The target is the EfeO-type cupredoxin-like domain-containing protein from Myxococcia: MRTTNGSRTRARSALALVALIAAAVGCHGPMHGGHHGFTSDTGTIQVVTTEIGGKNVFIPSTIVVTSGHPVKLSIFNTTDVPHGFAIPALNVAEVLPAKAEHEIELPALEGHQVLQIKCHLHEKHRTATLVVLPAREGH

The starting binder is an antibody Fv, with VH and VL each numbered sequentially from 1: VH: EVQLVESGGGLIQPGGSLRLSCAASGLTFNDYSMHWVRQAPGKGLEWVSVLKFTGNIYYADSVKGRFTISRNNSKNTLYLQMNSLRAEDTAIYYCARYKNADDVSWGQGTLVTVSS VL: DIQMTQSPSSVSASVGDRVTITCRASQGVLSFVAWYQQKPGKAPQLLIYAAAYLASGVPPRFSGSGSGTDFTLTITSLQPEDFASYYCQQSLFNYPWTFGGGTKVEIK

All the structures below, and every gain or loss in binding, are computed estimates rather than measurements.

## Round 1: VH 31, VL 30 and VL 50

What happens when VH changes D to T at position 31, while VL changes L to K at position 30 and A to S at position 50? In the starting design, VH D31 forms a salt bridge with target K124, VL L30 packs against target N91 and A93, and VL A50 only grazes V95 and L121.

The trio is predicted to bind far more weakly, so the starting design remains the incumbent. The model finds no placement it can trust, so there are no new contacts to read. Losing the negative charge opposite K124 may contribute, but the three edits can't be separated.

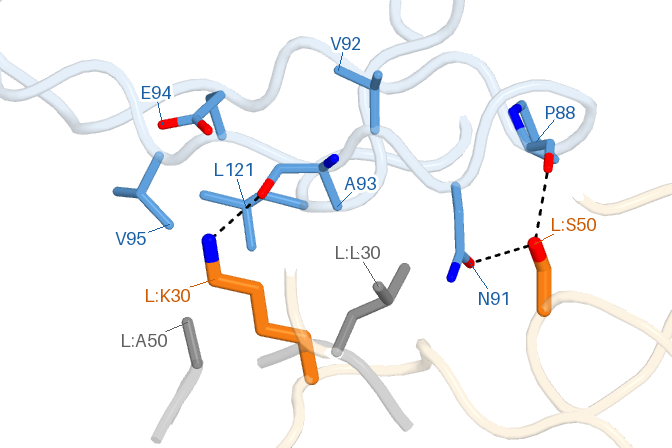
Old side chains are gray, new ones orange and target residues blue: VL L to K at position 30 and A to S at position 50, near target N91, A93, V95 and L121. Only one of the repeated predictions is pictured each time, with dashes for its possible hydrogen bonds; the text counts only contacts that most of the models share.

## Round 2: VL 53

VL Y53 rests against target V95. How does Y to K at position 53 fare there?

It is predicted to bind far more weakly, and the incumbent stays. The variant has no reliable modelled pose. Since this edit stands alone, the loss belongs to it; a likely reason is that a charged lysine is a poor partner for a greasy valine.

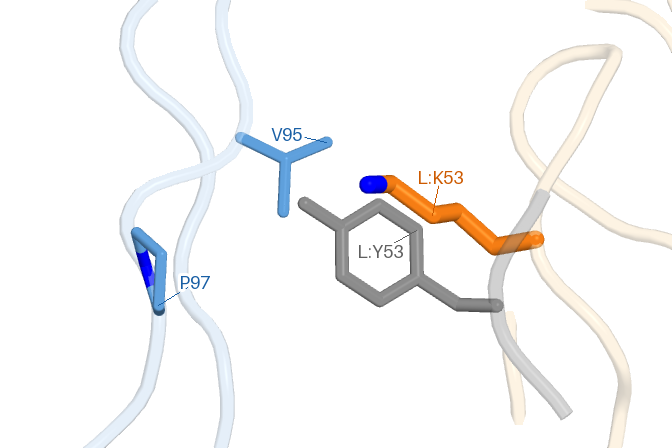
VL Y to K at position 53, with target V95 and P97.

## Round 3: VH 31, VH 98 and VL 53

Now take three edits: VH D to Y at position 31, VH Y to K at position 98, and VL Y to Q at position 53. The old residues contact target K124 (a salt bridge), E123 (packing) and V95 (packing), in that order. Does the set help?

Again the prediction is much weaker binding, and the incumbent is kept. No dependable pose emerges, so the contacts can't show which edit does the damage.

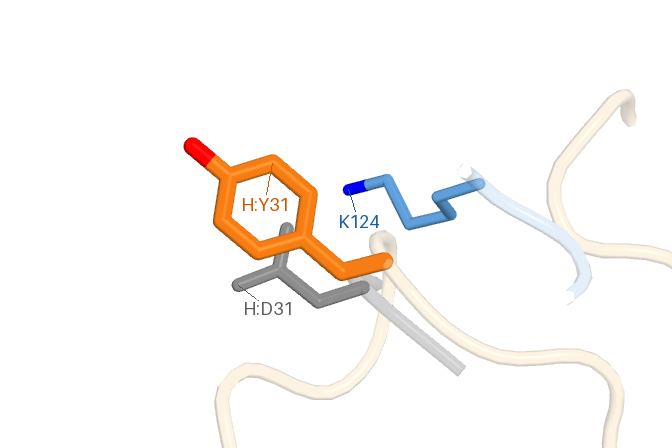
VH D to Y at position 31, laid onto the earlier design's pose, with target K124.

## Round 4: VH 33

VH S33 is a small residue that hydrogen-bonds to target E123. Could S to Y at position 33, which keeps a hydroxyl but adds a ring, do the same job?

The edit is predicted to bind far more weakly, leaving the incumbent in place. The model can't settle the complex. Perhaps the site has too little room for the larger side chain.

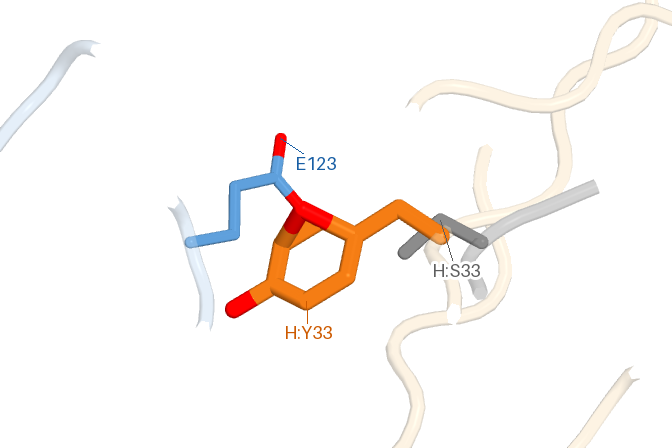
VH S to Y at position 33, with target E123.

## Round 5: VH 100 and VL 94

Two asparagines become aspartates: VH N to D at position 100 and VL N to D at position 94. VH N100 packs on target H122, while VL N94 makes no lasting contact. What does the added negative charge do?

This pair is predicted to bind more tightly and becomes the new incumbent. VH D100 still packs on H122 and its side chain gains a hydrogen bond to the backbone of target E123. That bond plausibly helps, though VL D94, still without a contact, was never tested apart from it.

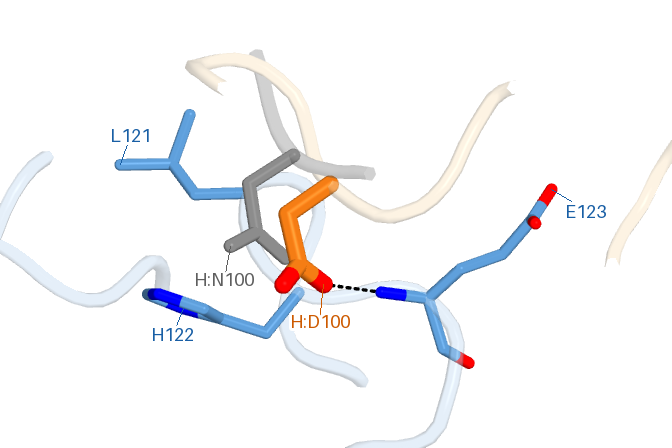
VH N to D at position 100, with target L121, H122 and E123.

## Round 6: VL 49

VL Y49 belongs to the framework and only brushes target P82. Does Y to D at position 49 matter?

Predicted binding falls sharply, and the incumbent holds. No trustworthy pose remains. Swapping an aromatic ring for a charge beside a proline is a likely cause, though so light a contact hardly explains so large a loss.

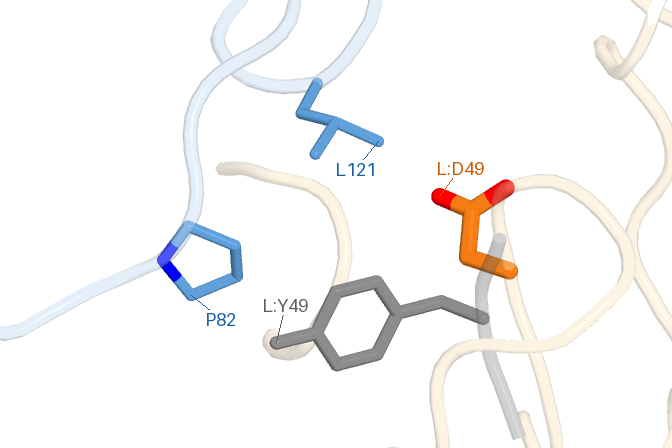
VL Y to D at position 49, with target P82 and L121.

## Round 7: VH 31, VL 31 and VL 53

How does the incumbent take VH D to Y at position 31, VL S to W at position 31 and VL Y to L at position 53? Here the backbone of VH D31 hydrogen-bonds to target K124, VL S31 grazes V95 and H120, and VL Y53 packs on P82 and V95.

The combination is predicted to bind more weakly, so it is not carried forward. VH Y31 keeps the backbone bond. VL W31 packs on target A93, E94 and V95 and hydrogen-bonds to the backbone of A93, but VL L53 loses V95. The added contacts don't explain the decline, and no single edit can be blamed.

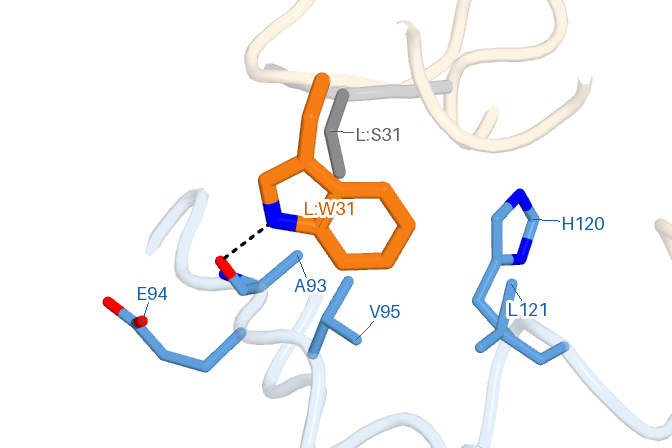
VL S to W at position 31, with target A93, E94, V95, H120 and L121.

## Round 8: VH 33 and VH 52

Both VH S33, through a hydrogen bond, and VH K52, through a salt bridge, engage target E123. What if S becomes H at position 33 and K becomes Y at position 52?

The pair is expected to bind more weakly, and the incumbent survives. VH H33 keeps the hydrogen bond and adds packing on E123, but VH Y52 has no lasting contact. VH F53 also loses its packing on E123 and K124, and VH D31 its backbone bond to K124. Losing lysine's positive charge opposite the glutamate is a likely factor.

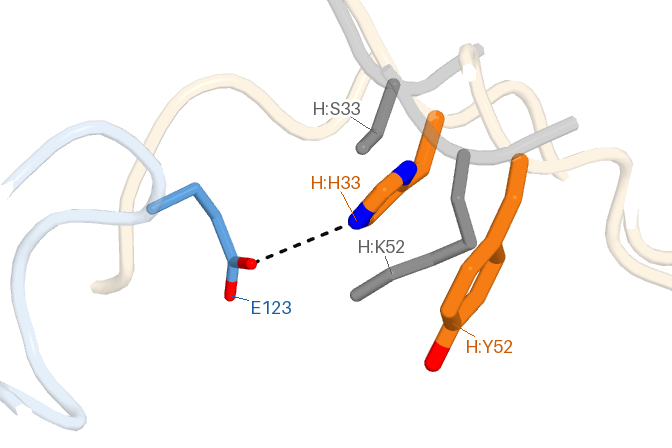
VH S to H at position 33 and K to Y at position 52, with target E123.

## Round 9: VH 98

Y to F at position 98 of VH removes one hydroxyl and keeps the ring, which packs on target E123. Is the ring enough?

By prediction, the variant binds more weakly than the incumbent, which stays. VH F98 now merely skims E123. The missing polar group probably matters beside a charged residue.

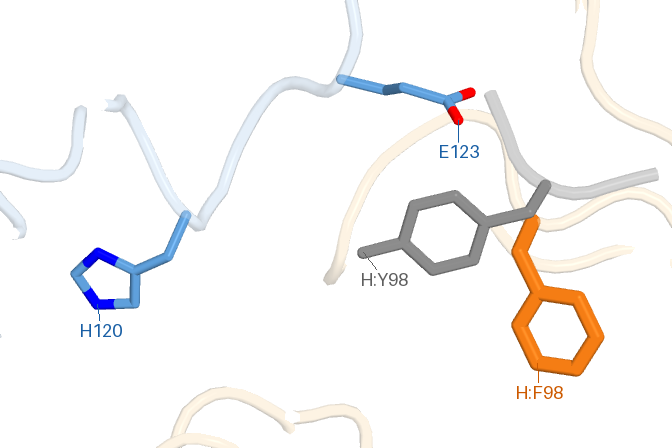
VH Y to F at position 98, with target H120 and E123.

## Round 10: VH 29

VH F29 has no lasting contact with the target. Is F to D at position 29 therefore harmless?

It is predicted to bind far more weakly, and the incumbent is retained. The pose can't be relied on, and the contacts offer no explanation.

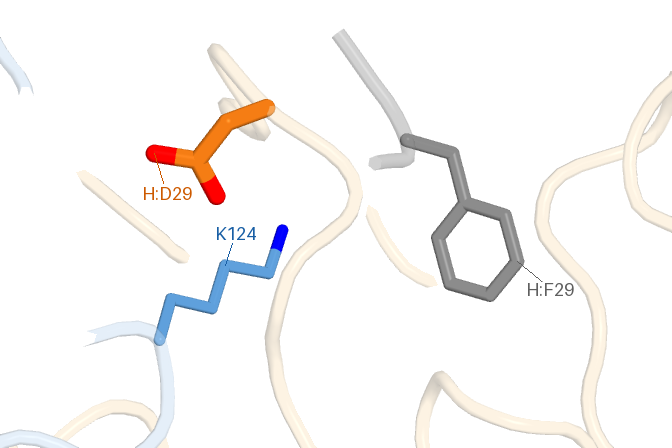
VH F to D at position 29, laid onto the earlier design's pose, with target K124.

## Round 11: VL 30

In the incumbent, VL L30 packs on target A93. What does L to H at position 30 change?

The model predicts far tighter binding, and this edit makes the new incumbent. VL H30 hydrogen-bonds to both the side chain and the backbone of target N91, and packs on N91, V92 and A93. Nearby, VL Y49 now packs on P82, A50 on L121 and F93 on A93. As the only edit, histidine earns the credit, probably because it offers both polarity and an aromatic surface.

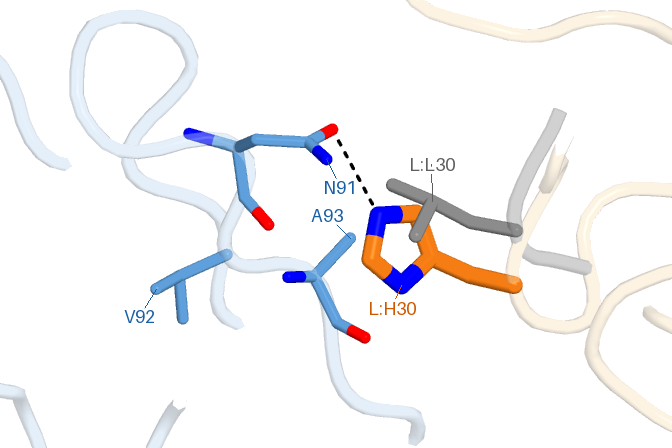
VL L to H at position 30, with target N91, V92 and A93.

## Round 12: VH 100 and VL 32

VH D100 packs on target H122 and hydrogen-bonds to the backbone of E123; VL F32 packs on A93, H120 and L121. Can D to Y at position 100 of VH and F to H at position 32 of VL improve on them?

Together they are predicted to bind far more weakly, and the incumbent stands. VH Y100 keeps H122 but loses the bond to E123. VL H32 gains a hydrogen bond to the backbone of H120 but gives up A93 and L121. Either loss could matter; the pair doesn't say which.

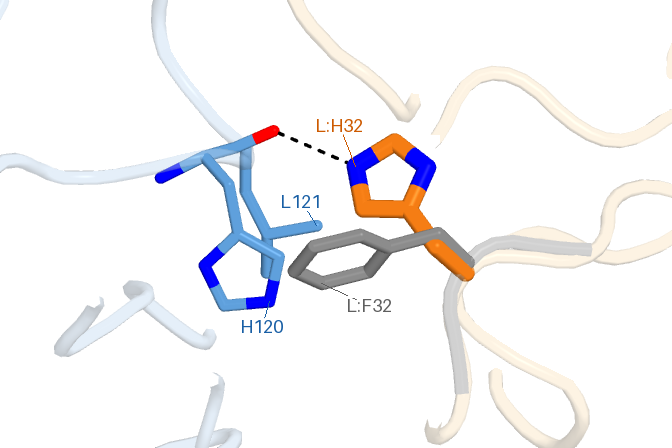
VL F to H at position 32, with the old binder laid onto the new pose and target H120 and L121.

## Round 13: VH 29

F to D at position 29 of VH returns, now on the improved incumbent. F29 still touches nothing lasting. Does the new background change the answer?

A large loss in binding is predicted once more, and the incumbent remains. This time the pose can be read: VH D29 makes no lasting contact, VH D31 trades its backbone bond to target K124 for packing, and VL A50 loses L121. These shifts are too small to account clearly for the result.

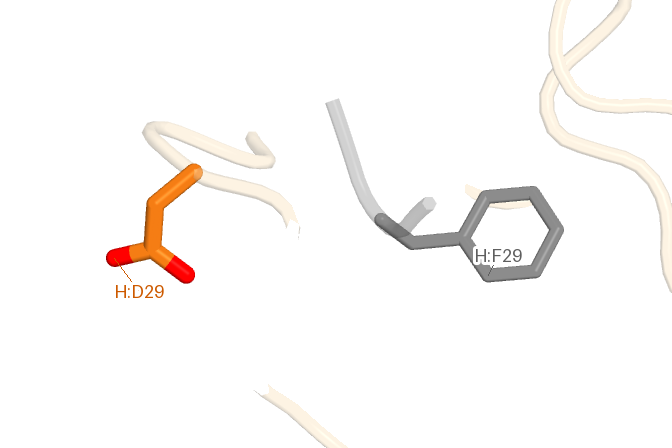
VH F to D at position 29, with the old binder laid onto the new pose and no target residue close enough to draw.

## Round 14: VL 30 and VL 91

VL H30 holds target N91 by side chain and backbone and packs on N91, V92 and A93; VL S91 just grazes H120. How do H to Y at position 30 and S to D at position 91 compare?

The two are predicted to bind more weakly, so the incumbent is kept. VL Y30 retains one hydrogen bond to N91 but loses the one to its backbone, along with V92. VL D91 has no lasting contact. VH D31's salt bridge with K124 and VL F93's packing on A93 also vanish. The poorer grip on N91 may contribute, but the edits are not separated.

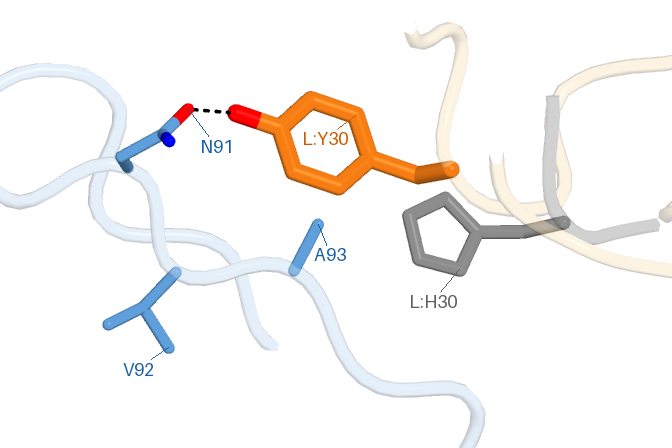
VL H to Y at position 30, with target N91, V92 and A93.

## Round 15: VH 29, VH 32 and VL 32

Consider F to D at position 29 and Y to D at position 32, both in VH, with F to S at position 32 of VL. The two VH residues have no lasting contact, whereas VL F32 packs on target A93, H120 and L121. What does the trio do?

It is predicted to bind more tightly, and becomes the new incumbent. VH D29 and D32 both form salt bridges with target K124, while VL S32 only grazes H120. Added negative charge facing a lysine is the likely benefit. Still, D29 failed alone twice, so the gain belongs to the set.

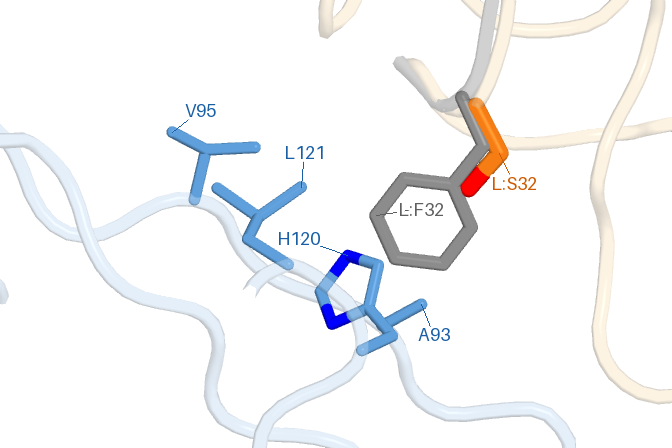
VL F to S at position 32, with target A93, V95, H120 and L121.

## Round 16: VH 53, VL 30 and VL 49

VH F53 packs on target E123 and K124, VL H30 grips N91 and packs on V92 and A93, and VL Y49 packs on P82. What follows from F to Y at position 53 of VH, H to E at position 30 of VL and Y to Q at position 49 of VL?

Much weaker binding is predicted, and the incumbent stays. VH Y53 keeps its packing and adds a hydrogen bond to the backbone of E123. But VL E30 touches only A93, and VL Q49 leaves P82 for a glancing contact with L121. The lost VL contacts are the likelier problem, though the trio can't prove it.

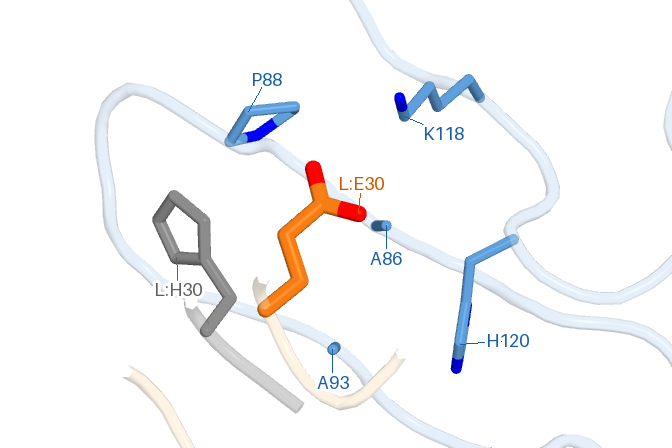
VL H to E at position 30, with the old binder laid onto the new pose and target A86, P88, A93, K118 and H120.

## Round 17: VH 101, VL 32 and VL 93

VH A101 packs on target L121 and pairs with it backbone to backbone, VL S32 grazes H120, and VL F93 packs on P88 and A93. Do A to M at position 101 of VH, S to Y at position 32 of VL and F to S at position 93 of VL add anything?

The trio is predicted to bind far more weakly and is dropped. VH M101 keeps both contacts and VL Y32 packs on A93 and H120, but VL S93 touches nothing lasting and the whole pose shifts. Losing phenylalanine's greasy surface may contribute; the edits remain entangled.

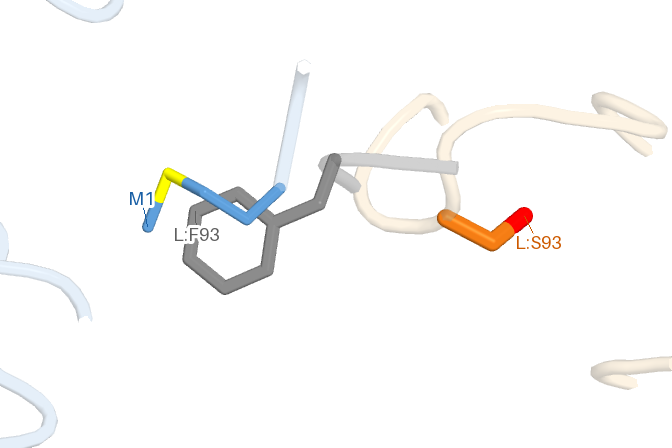
VL F to S at position 93, with the old binder laid onto the new pose and target M1.

## The overall best

The incumbent from round 15 finishes as the best design, predicted to bind far more tightly than the start: VH: EVQLVESGGGLIQPGGSLRLSCAASGLTDNDDSMHWVRQAPGKGLEWVSVLKFTGNIYYADSVKGRFTISRNNSKNTLYLQMNSLRAEDTAIYYCARYKDADDVSWGQGTLVTVSS VL: DIQMTQSPSSVSASVGDRVTITCRASQGVHSSVAWYQQKPGKAPQLLIYAAAYLASGVPPRFSGSGSGTDFTLTITSLQPEDFASYYCQQSLFDYPWTFGGGTKVEIK

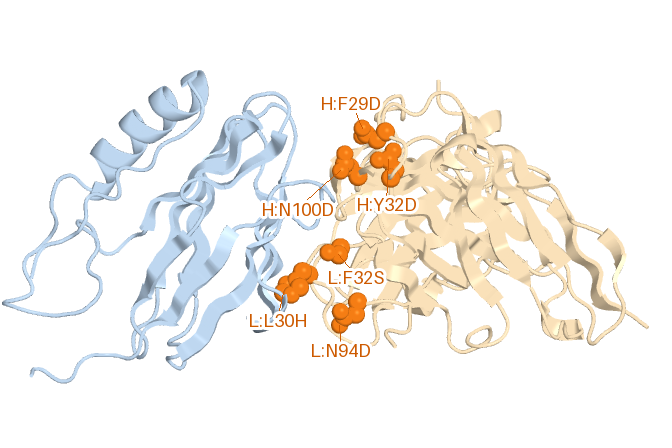
The whole final complex, with the target pale blue, the binder pale orange and the side chains that differ from the start shown as orange spheres.

## What this target wants from a binder

The predictions favor a VH that matches charge with charge. Facing target K124, they favor aspartates at positions 29, 31 and 32, though 29 helps only in company. Facing E123, they favor lysine at position 52, a small serine at 33 and tyrosine, with its hydroxyl, at 98. Aspartate at 100 suits the stretch from H122 to E123, and alanine at 101 already pairs well with L121.

On VL, histidine at position 30 is the clearest single gain, holding N91 and covering V92 and A93. Aromatic residues look best at 49 and 53, near P82 and V95, and at 93, near P88 and A93. Position 32 stays open: serine is accepted within a winning set, while histidine and tyrosine appear only in losing ones.

What to avoid, on these predictions, is lysine at VL 53, aspartate at VL 49 and tyrosine at VH 33, each a large loss on its own. Warnings about other replacements are softer where edits came together. And a residue without contacts is not free to change, as VH 29 shows.